# Mutating a nanobody against a bacterial FHA domain-containing protein

Target, an FHA domain-containing protein or a domain of it: MWILRGIVDEEPVIIRLPPGAARTLGRGTNADFIVGDALMSRVHCRLTASERQLVIEDLQSTNGTFVNDVRLKLSTLDDGDRVRVGQVEFSVSHRS

Starting nanobody: QVQLVESGGGLVQAGGSLRLSCAASGRTFSRRNMGWFRQAPGKEREFVAAILWRSGNTYYADSVKGRFTISRDNAKNTVYLQMNSLKPEDTAVYYCAALEPNVLFSRNELDYDYWGQGTQVTVSS

This is the structural model for those sequences.
Amino acid sequence: MWILRGIVDEEPVIIRLPPGAARTLGRGTNADFIVGDALMSRVHCRLTASERQLVIEDLQSTNGTFVNDVRLKLSTLDDGDRVRVGQVEFSVSHRS
Amino acid sequence: QVQLVESGGGLVQAGGSLRLSCAASGRTFSRRNMGWFRQAPGKEREFVAAILWRSGNTYYADSVKGRFTISRDNAKNTVYLQMNSLKPEDTAVYYCAALEPNVLFSRNELDYDYWGQGTQVTVSS
Repeated sequence: MWILRGIVDEEPVIIRLPPGAARTLGRGTNADFIVGDALMSRVHCRLTASERQLVIEDLQSTNGTFVNDVRLKLSTLDDGDRVRVGQVEFSVSHRS
Repeated sequence: QVQLVESGGGLVQAGGSLRLSCAASGRTFSRRNMGWFRQAPGKEREFVAAILWRSGNTYYADSVKGRFTISRDNAKNTVYLQMNSLKPEDTAVYYCAALEPNVLFSRNELDYDYWGQGTQVTVSS
């Protein structure tokens, strides 16, 4: 199980990605996970989880997808990584 | 544990209206995003509508937008689905679903933590 924890409008938010999950994140109604962030694209990025790997892919977002402050198009994520999409930062953890 | 019980289903003529209710019991209702899904015979369970706890914002499947309205009454631990202008294609078992506190809303049924047993809605032509 991969977990992303962030804060949106001073409230904690949790994204859960079990093995086999593929989910989009964005501010638009067609994203799987919806966050009302003005700097996030309508369909901003995709998260794909397996038992041992979490992958993030930027879907041609306007403002980019950042992993540990580095703008990336595609990256694996590890326990302890930070992901920034728009104004929202998530901490990544892996729970077996 | 959260228990969800749907009610308000039944038989209705095309063009008619029904209001579904989803009563939650057990743990508190607060901080939980809630949704309605439906499953027609021989089809996969599909997203219908969701309501966010914090903002009260609502989201709808394209097939029901403009006809269905989701709402919640936090004092009664109840979520409603007002269904207007019903069509035979709306015939399905309707399920209420809930997430654990602070879990972000999803349109994917596999992300939900609690499910009701469903209520049948049948729309005759």

The site spans target strands that carry Glu11 to Arg16, Arg23 and Phe33 to Val35, plus the loop around Thr29. The nanobody engages it mainly through CDR3, whose backbone hydrogen-bonds to that of target Ile14 and Asp32, while CDR2 touches target Glu11 and Ile34.

Numbering is sequential along each chain and follows no antibody scheme. All structures and binding effects here, however plausible, are computed and not measured. Each trial mutates the incumbent, the best binder so far.

## Trial 1: Val103 to Glu

Val103 to Glu on the binder: predicted binding flat against the incumbent. In CDR3, Val103 rests against target Arg16. Glu keeps that contact and adds a salt bridge, and binder Phe105 gains a backbone hydrogen bond with target Ile34. However, the backbone of binder Asp111 loses its bond to Arg16, so the changes may cancel. Val103 stays.

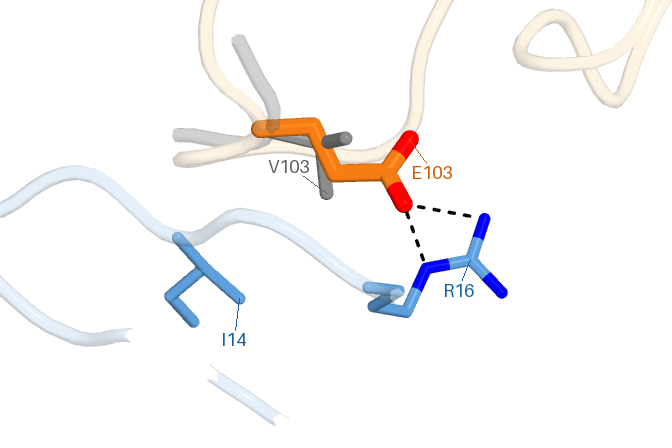
Val103 to Glu beside target Ile14 and Arg16, with the old side chain gray, the new one orange and target residues blue. Each close-up shows one of several predicted models, with close polar atoms joined by dashes; some don't hold up in repeat predictions, and the text doesn't count them.

## Trial 2: Phe105 to Trp

Checked in silico, Phe105 to Trp looks like a downgrade. Either ring at this CDR3 position lies against target Ile34, so the contacts do not explain the drop. The larger indole may be harder to accommodate beside the strand. Phe105 stays.

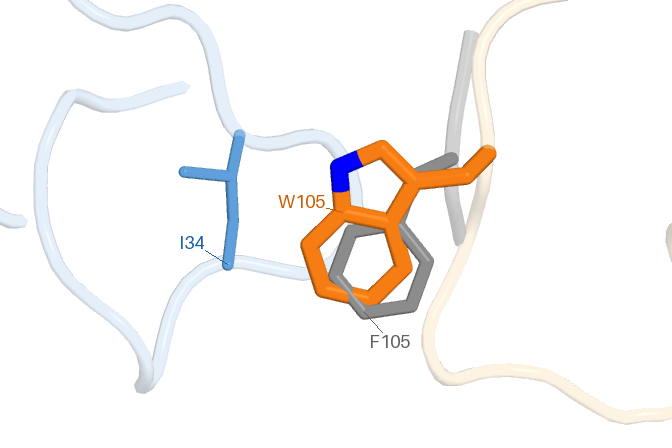
Phe105 to Trp beside target Ile34.

## Trial 3: Asp111 to Leu

With Asp111 changed to Leu, the modelled interaction is severely undermined. In CDR3, Asp111 forms a salt bridge with target Arg23, touches Phe33 and bonds to Arg16 through its backbone. The variant cannot be placed reliably on the target, plausibly because Leu offers Arg23 no countercharge. The mutation is dropped.

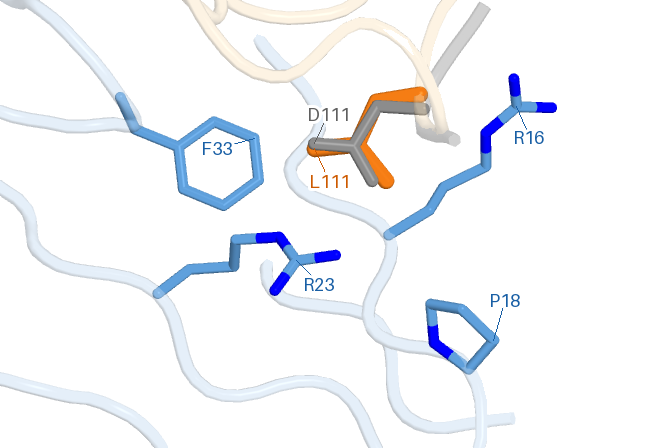
Asp111 to Leu with target Arg16, Pro18, Arg23 and Phe33.

## Trial 4: Arg54 to Val

The Arg54 to Val variant's predicted grip on the target is tighter than before. This CDR2 residue touches target Glu11 in both versions, leaving the gain unexplained by contacts. Arg makes no salt bridge there despite its charge, so a compact side chain may give similar packing with less flexibility to lose. Val54 enters the incumbent.

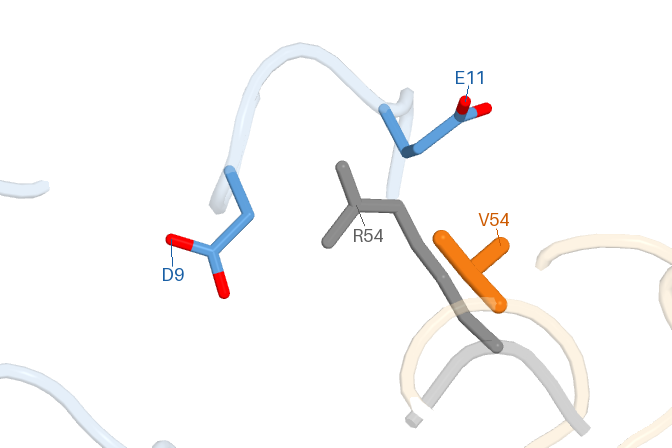
Arg54 to Val near target Asp9 and Glu11.

## Trial 5: Val103 to Pro

Incorporating Val103 to Pro is expected to reduce affinity sharply. Val contacts target Arg16, whereas the Pro variant has no dependable binding geometry. Its binder neighbours, Asn102 and Leu104, both pair with the backbone of target Ile14, and proline's constrained ring may distort that arrangement. Val103 is retained.

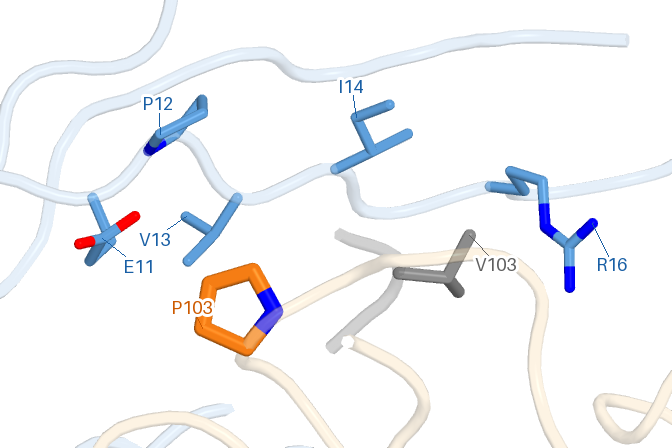
Val103 to Pro laid onto the earlier design's pose, with target Glu11 to Ile14 and Arg16.

## Trial 6: Ser55 to Gly

If Ser55 becomes Gly, computed binding stays put. Neither residue makes lasting contact with the target from this CDR2 position, which probably explains why removing the side chain matters so little. The incumbent is unchanged.

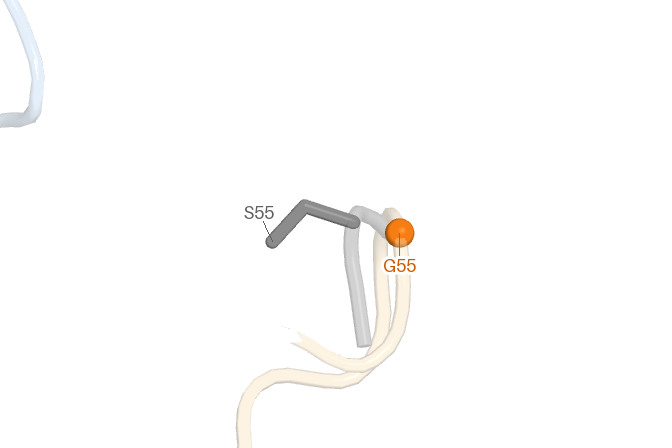
Ser55 to Gly, with no target residue near enough to draw.

## Trial 7: Ser106 to Gln

Ser106 to Gln on the binder: predicted binding far below the incumbent's. Ser106 sits in CDR3 against target Phe33, and with Gln no convincing complex emerges. A likely reading is that the loop runs too close to the target here to admit the longer side chain. Ser106 stays.

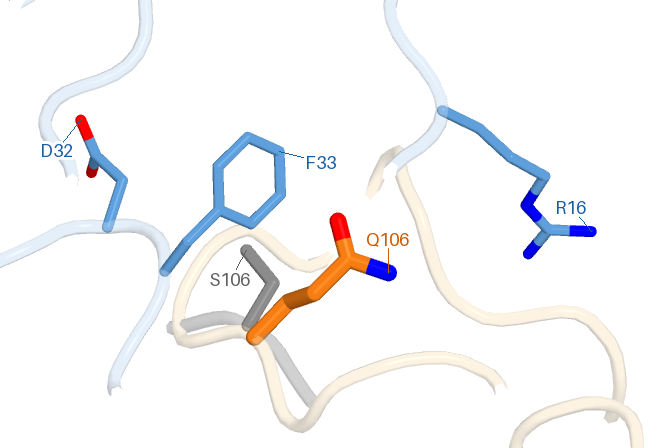
Ser106 to Gln with target Arg16, Asp32 and Phe33.

## Trial 8: Asp113 to Ala

Checked in silico, Asp113 to Ala looks like a major downgrade. Asp113, late in CDR3, forms a salt bridge with target Arg16, while Ala has no steady contact. Binder Asp111 also loses its backbone bond to Arg16.

Binder Phe105 and Ser106 gain hydrogen bonds to the backbone of target Ile34 and Asp32, and binder Arg107 reaches target Asn30. These gains apparently cannot make up for the lost hold on Arg16. Asp113 is kept.

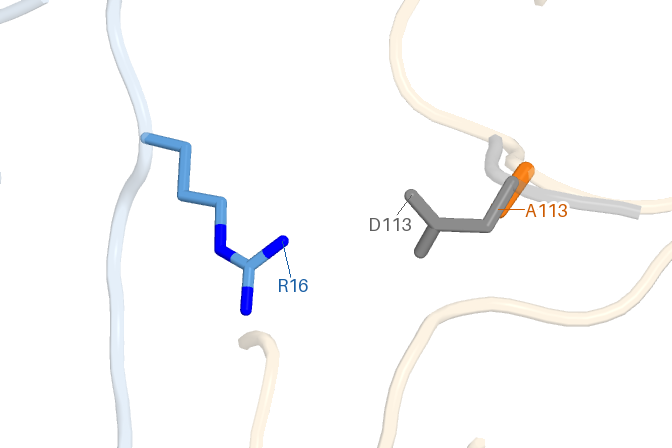
Asp113 to Ala beside target Arg16.

## Trial 9: Asp111 to Trp

Due to the Asp111 to Trp mutation, the predicted interaction is badly undermined. Asp pairs with target Arg23 and contacts Arg16 and Phe33, but the Trp variant's placement is uncertain. Both an aliphatic and an aromatic replacement now fare poorly, suggesting a need for negative charge, small size or both. Asp111 remains.

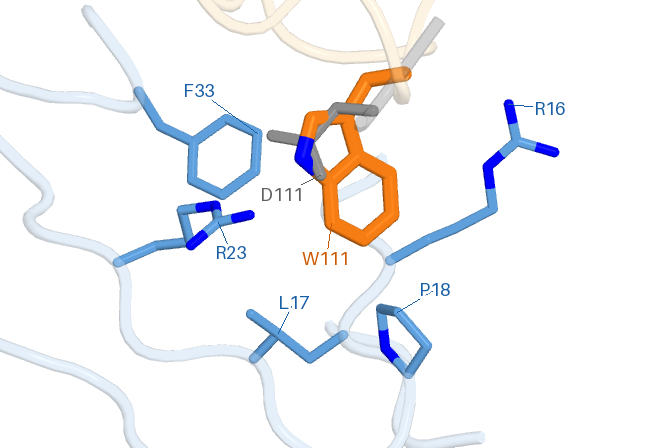
Asp111 to Trp with target Arg16, Leu17, Pro18, Arg23 and Phe33.

## Trial 10: Tyr59 to Phe

The Tyr59 to Phe variant's modelled grip is no tighter or looser than before. Both rings lean on target Ile34 from CDR2, so the hydroxyl appears to contribute little. The incumbent keeps Tyr59.

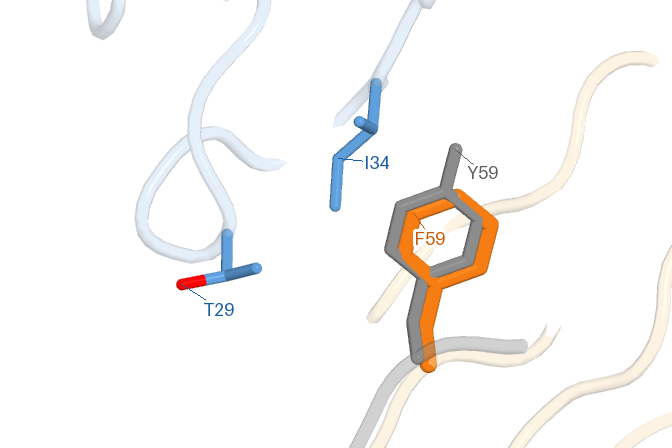
Tyr59 to Phe near target Thr29 and Ile34.

## Trial 11: Asn102 to Leu

Incorporating Asn102 to Leu is not expected to alter affinity appreciably. This CDR3 position keeps its contact with target Pro12 and its backbone bond with Ile14, a bond that needs no particular side chain. Leu adds packing against Ile14, while binder Arg31 loses a salt bridge that it makes with target Glu11 in the incumbent. The effects may offset each other, and Asn102 stays.

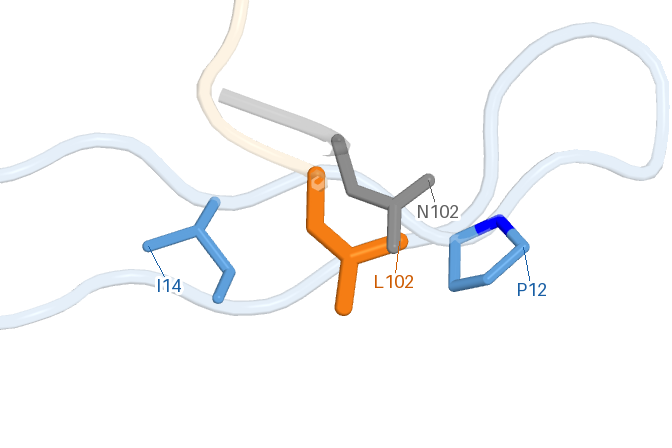
Asn102 to Leu beside target Pro12 and Ile14.

## Trial 12: Val103 to Phe

If Val103 becomes Phe, predicted binding goes down. Phe touches target Ile14 as well as Arg16, and binder Asn102, Ser106 and Arg107 gain contacts with target Ile14, Asp32 and Asn30, respectively. The added contacts do not explain a loss, though fitting the ring may strain the loop. The mutation is dropped.

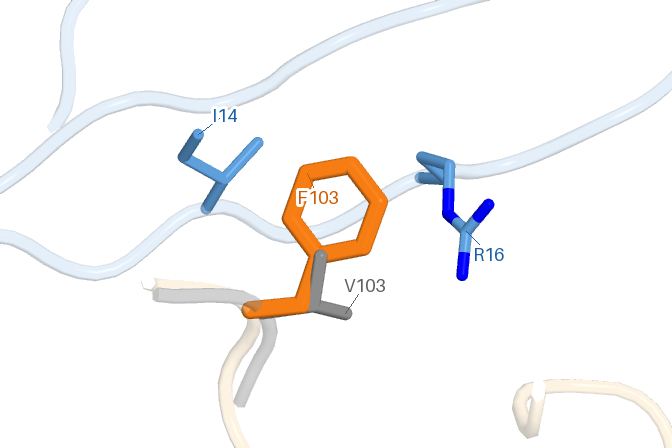
Val103 to Phe beside target Ile14 and Arg16.

## Trial 13: Glu100 to Tyr

Glu100 to Tyr on the binder: computed binding steeply down against the incumbent. Glu100 in CDR3 only grazes target Arg16, yet the Tyr variant finds no reliable position on the target. So slight a contact explains little. The acid may complement the nearby positive charge or support the loop's shape, or Tyr may simply be too bulky. Glu100 stays.

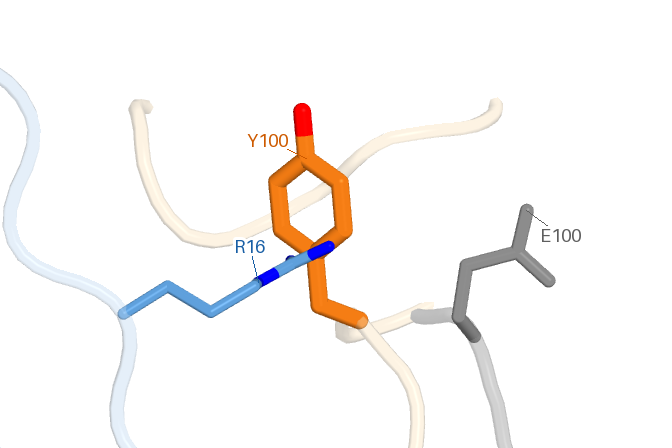
Glu100 to Tyr laid onto the earlier design's pose, with target Arg16.

## Trial 14: Phe105 to Leu

Checked in silico, Phe105 to Leu looks like a major upgrade. Leu preserves the packing against target Ile34 and adds a backbone hydrogen bond with it. Next door, binder Ser106 bonds to the backbone of target Asp32, and binder Arg107 settles against target Asn30 and Ala31.

With Trp worse than Phe and Leu much better, a smaller hydrophobic side chain seems to let CDR3 seat more closely. Leu105 joins Val54 in the incumbent.

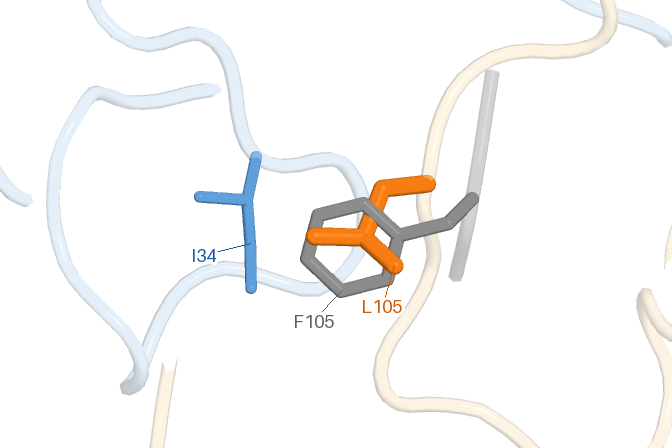
Phe105 to Leu beside target Ile34.

## Trial 15: Val103 to Glu

With Val103 changed to Glu, now alongside Val54 and Leu105, the modelled interaction is undermined. Glu again forms a salt bridge with target Arg16, and binder Asp111 again loses its backbone bond there. Unlike in trial 1, position 103 also gives up its packing against Arg16, which may tip the balance despite a new hydrogen bond from binder Asn108 to target Asp32. A mutation that is neutral in one background can thus be costly in another. Val103 stays.

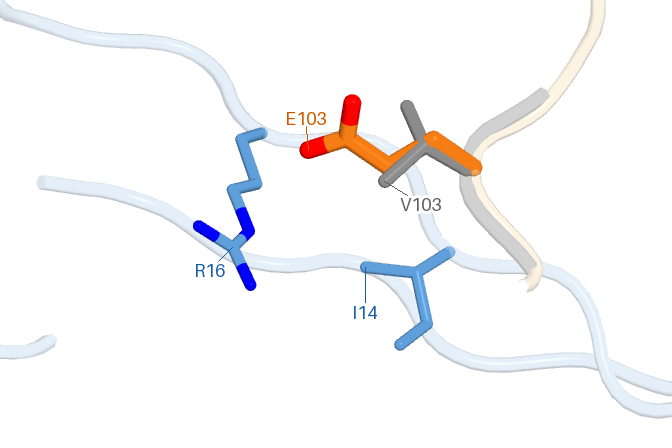
Val103 to Glu with target Ile14 and Arg16.

## Trial 16: Leu104 to Ile

The Leu104 to Ile variant's predicted grip is tighter than before. In CDR3, Leu104 covers a hydrophobic patch formed by target Ile15, Phe33 and Val35, and pairs with the backbone of Ile14. Ile keeps all of this and also reaches target Val13. Its branching probably fits the patch better and may favor a strand-like backbone. Ile104 is carried forward.

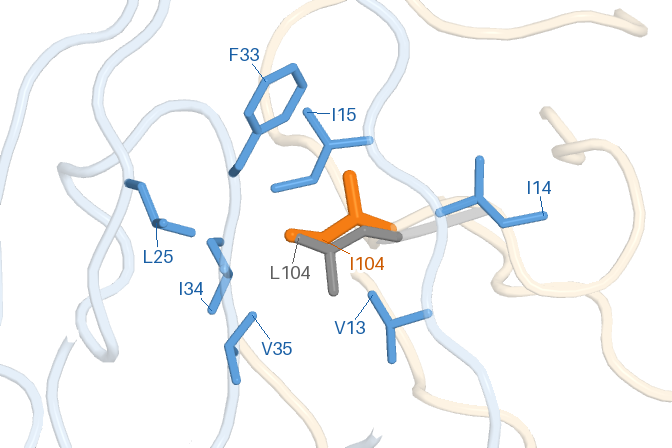
Leu104 to Ile among target Val13, Ile14, Ile15, Leu25, Phe33, Ile34 and Val35.

## Trial 17: Leu110 to Gln

Incorporating Leu110 to Gln is predicted to leave affinity about the same. Either side chain merely brushes target Arg23, so this CDR3 position seems peripheral enough to accept a polar residue. Leu110 is retained.

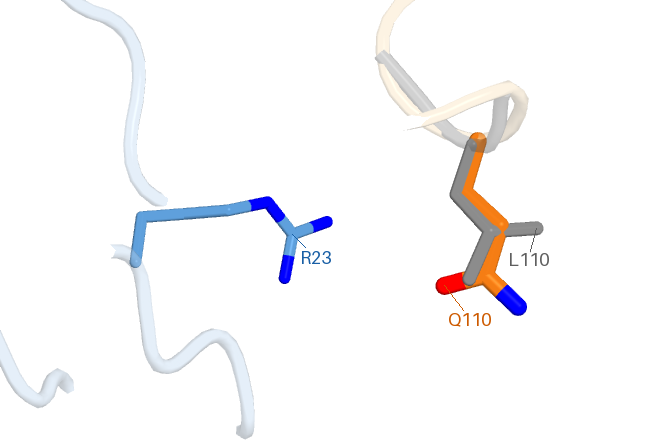
Leu110 to Gln near target Arg23.

## Trial 18: Asn108 to Thr

If Asn108 becomes Thr, computed binding holds level. Thr maintains this CDR3 position's contact with target Arg23 and adds a hydrogen bond to Asp32. That bond may do little more than replace one with water. Asn108 stays.

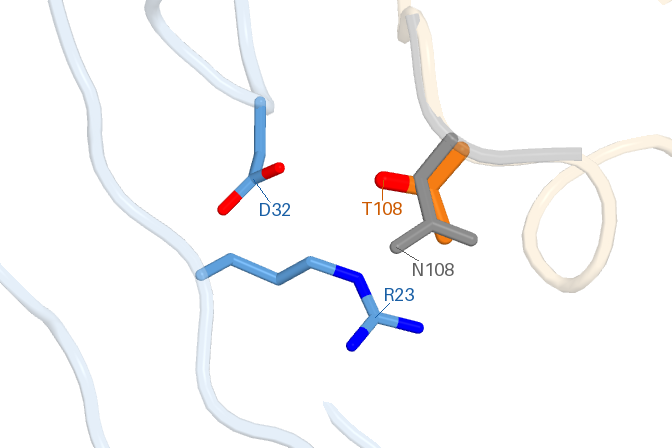
Asn108 to Thr with target Arg23 and Asp32.

## The resulting design

The best design combines Arg54 to Val, Phe105 to Leu and Leu104 to Ile. It is predicted to bind far better than the starting nanobody, and its interface is modelled with confidence.

Final nanobody: QVQLVESGGGLVQAGGSLRLSCAASGRTFSRRNMGWFRQAPGKEREFVAAILWVSGNTYYADSVKGRFTISRDNAKNTVYLQMNSLKPEDTAVYYCAALEPNVILSRNELDYDYWGQGTQVTVSS

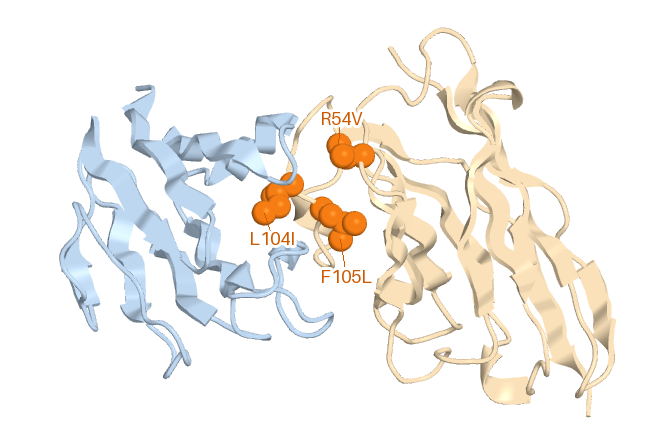
The whole final complex, with the target pale blue, the binder pale orange and side chains that differ from the start as orange spheres.

## What this target wants from a binder

The predictions favor a CDR3 that pairs with the backbone of target Ile14, Asp32 and Ile34 and carries compact side chains at its centre. Val suits binder position 103 against target Arg16, Ile suits 104 on the hydrophobic patch, Leu suits 105 against target Ile34, and Ser suits 106 beside target Phe33.

They also favor acids near the target's arginines: binder Asp111 for Arg23, Asp113 for Arg16 and, for less clear reasons, Glu100. In CDR2, Val is preferred to Arg at 54. Binder positions 55, 59, 102, 108 and 110 tolerate the replacements tried, without predicted gain.

The predictions argue against replacing those acids with the uncharged residues tried, against Pro, Phe or Glu at 103, against aromatic bulk at 105, and against Gln at 106. An extra contact alone is no assurance of better predicted binding, especially if the hold on target Arg16 suffers.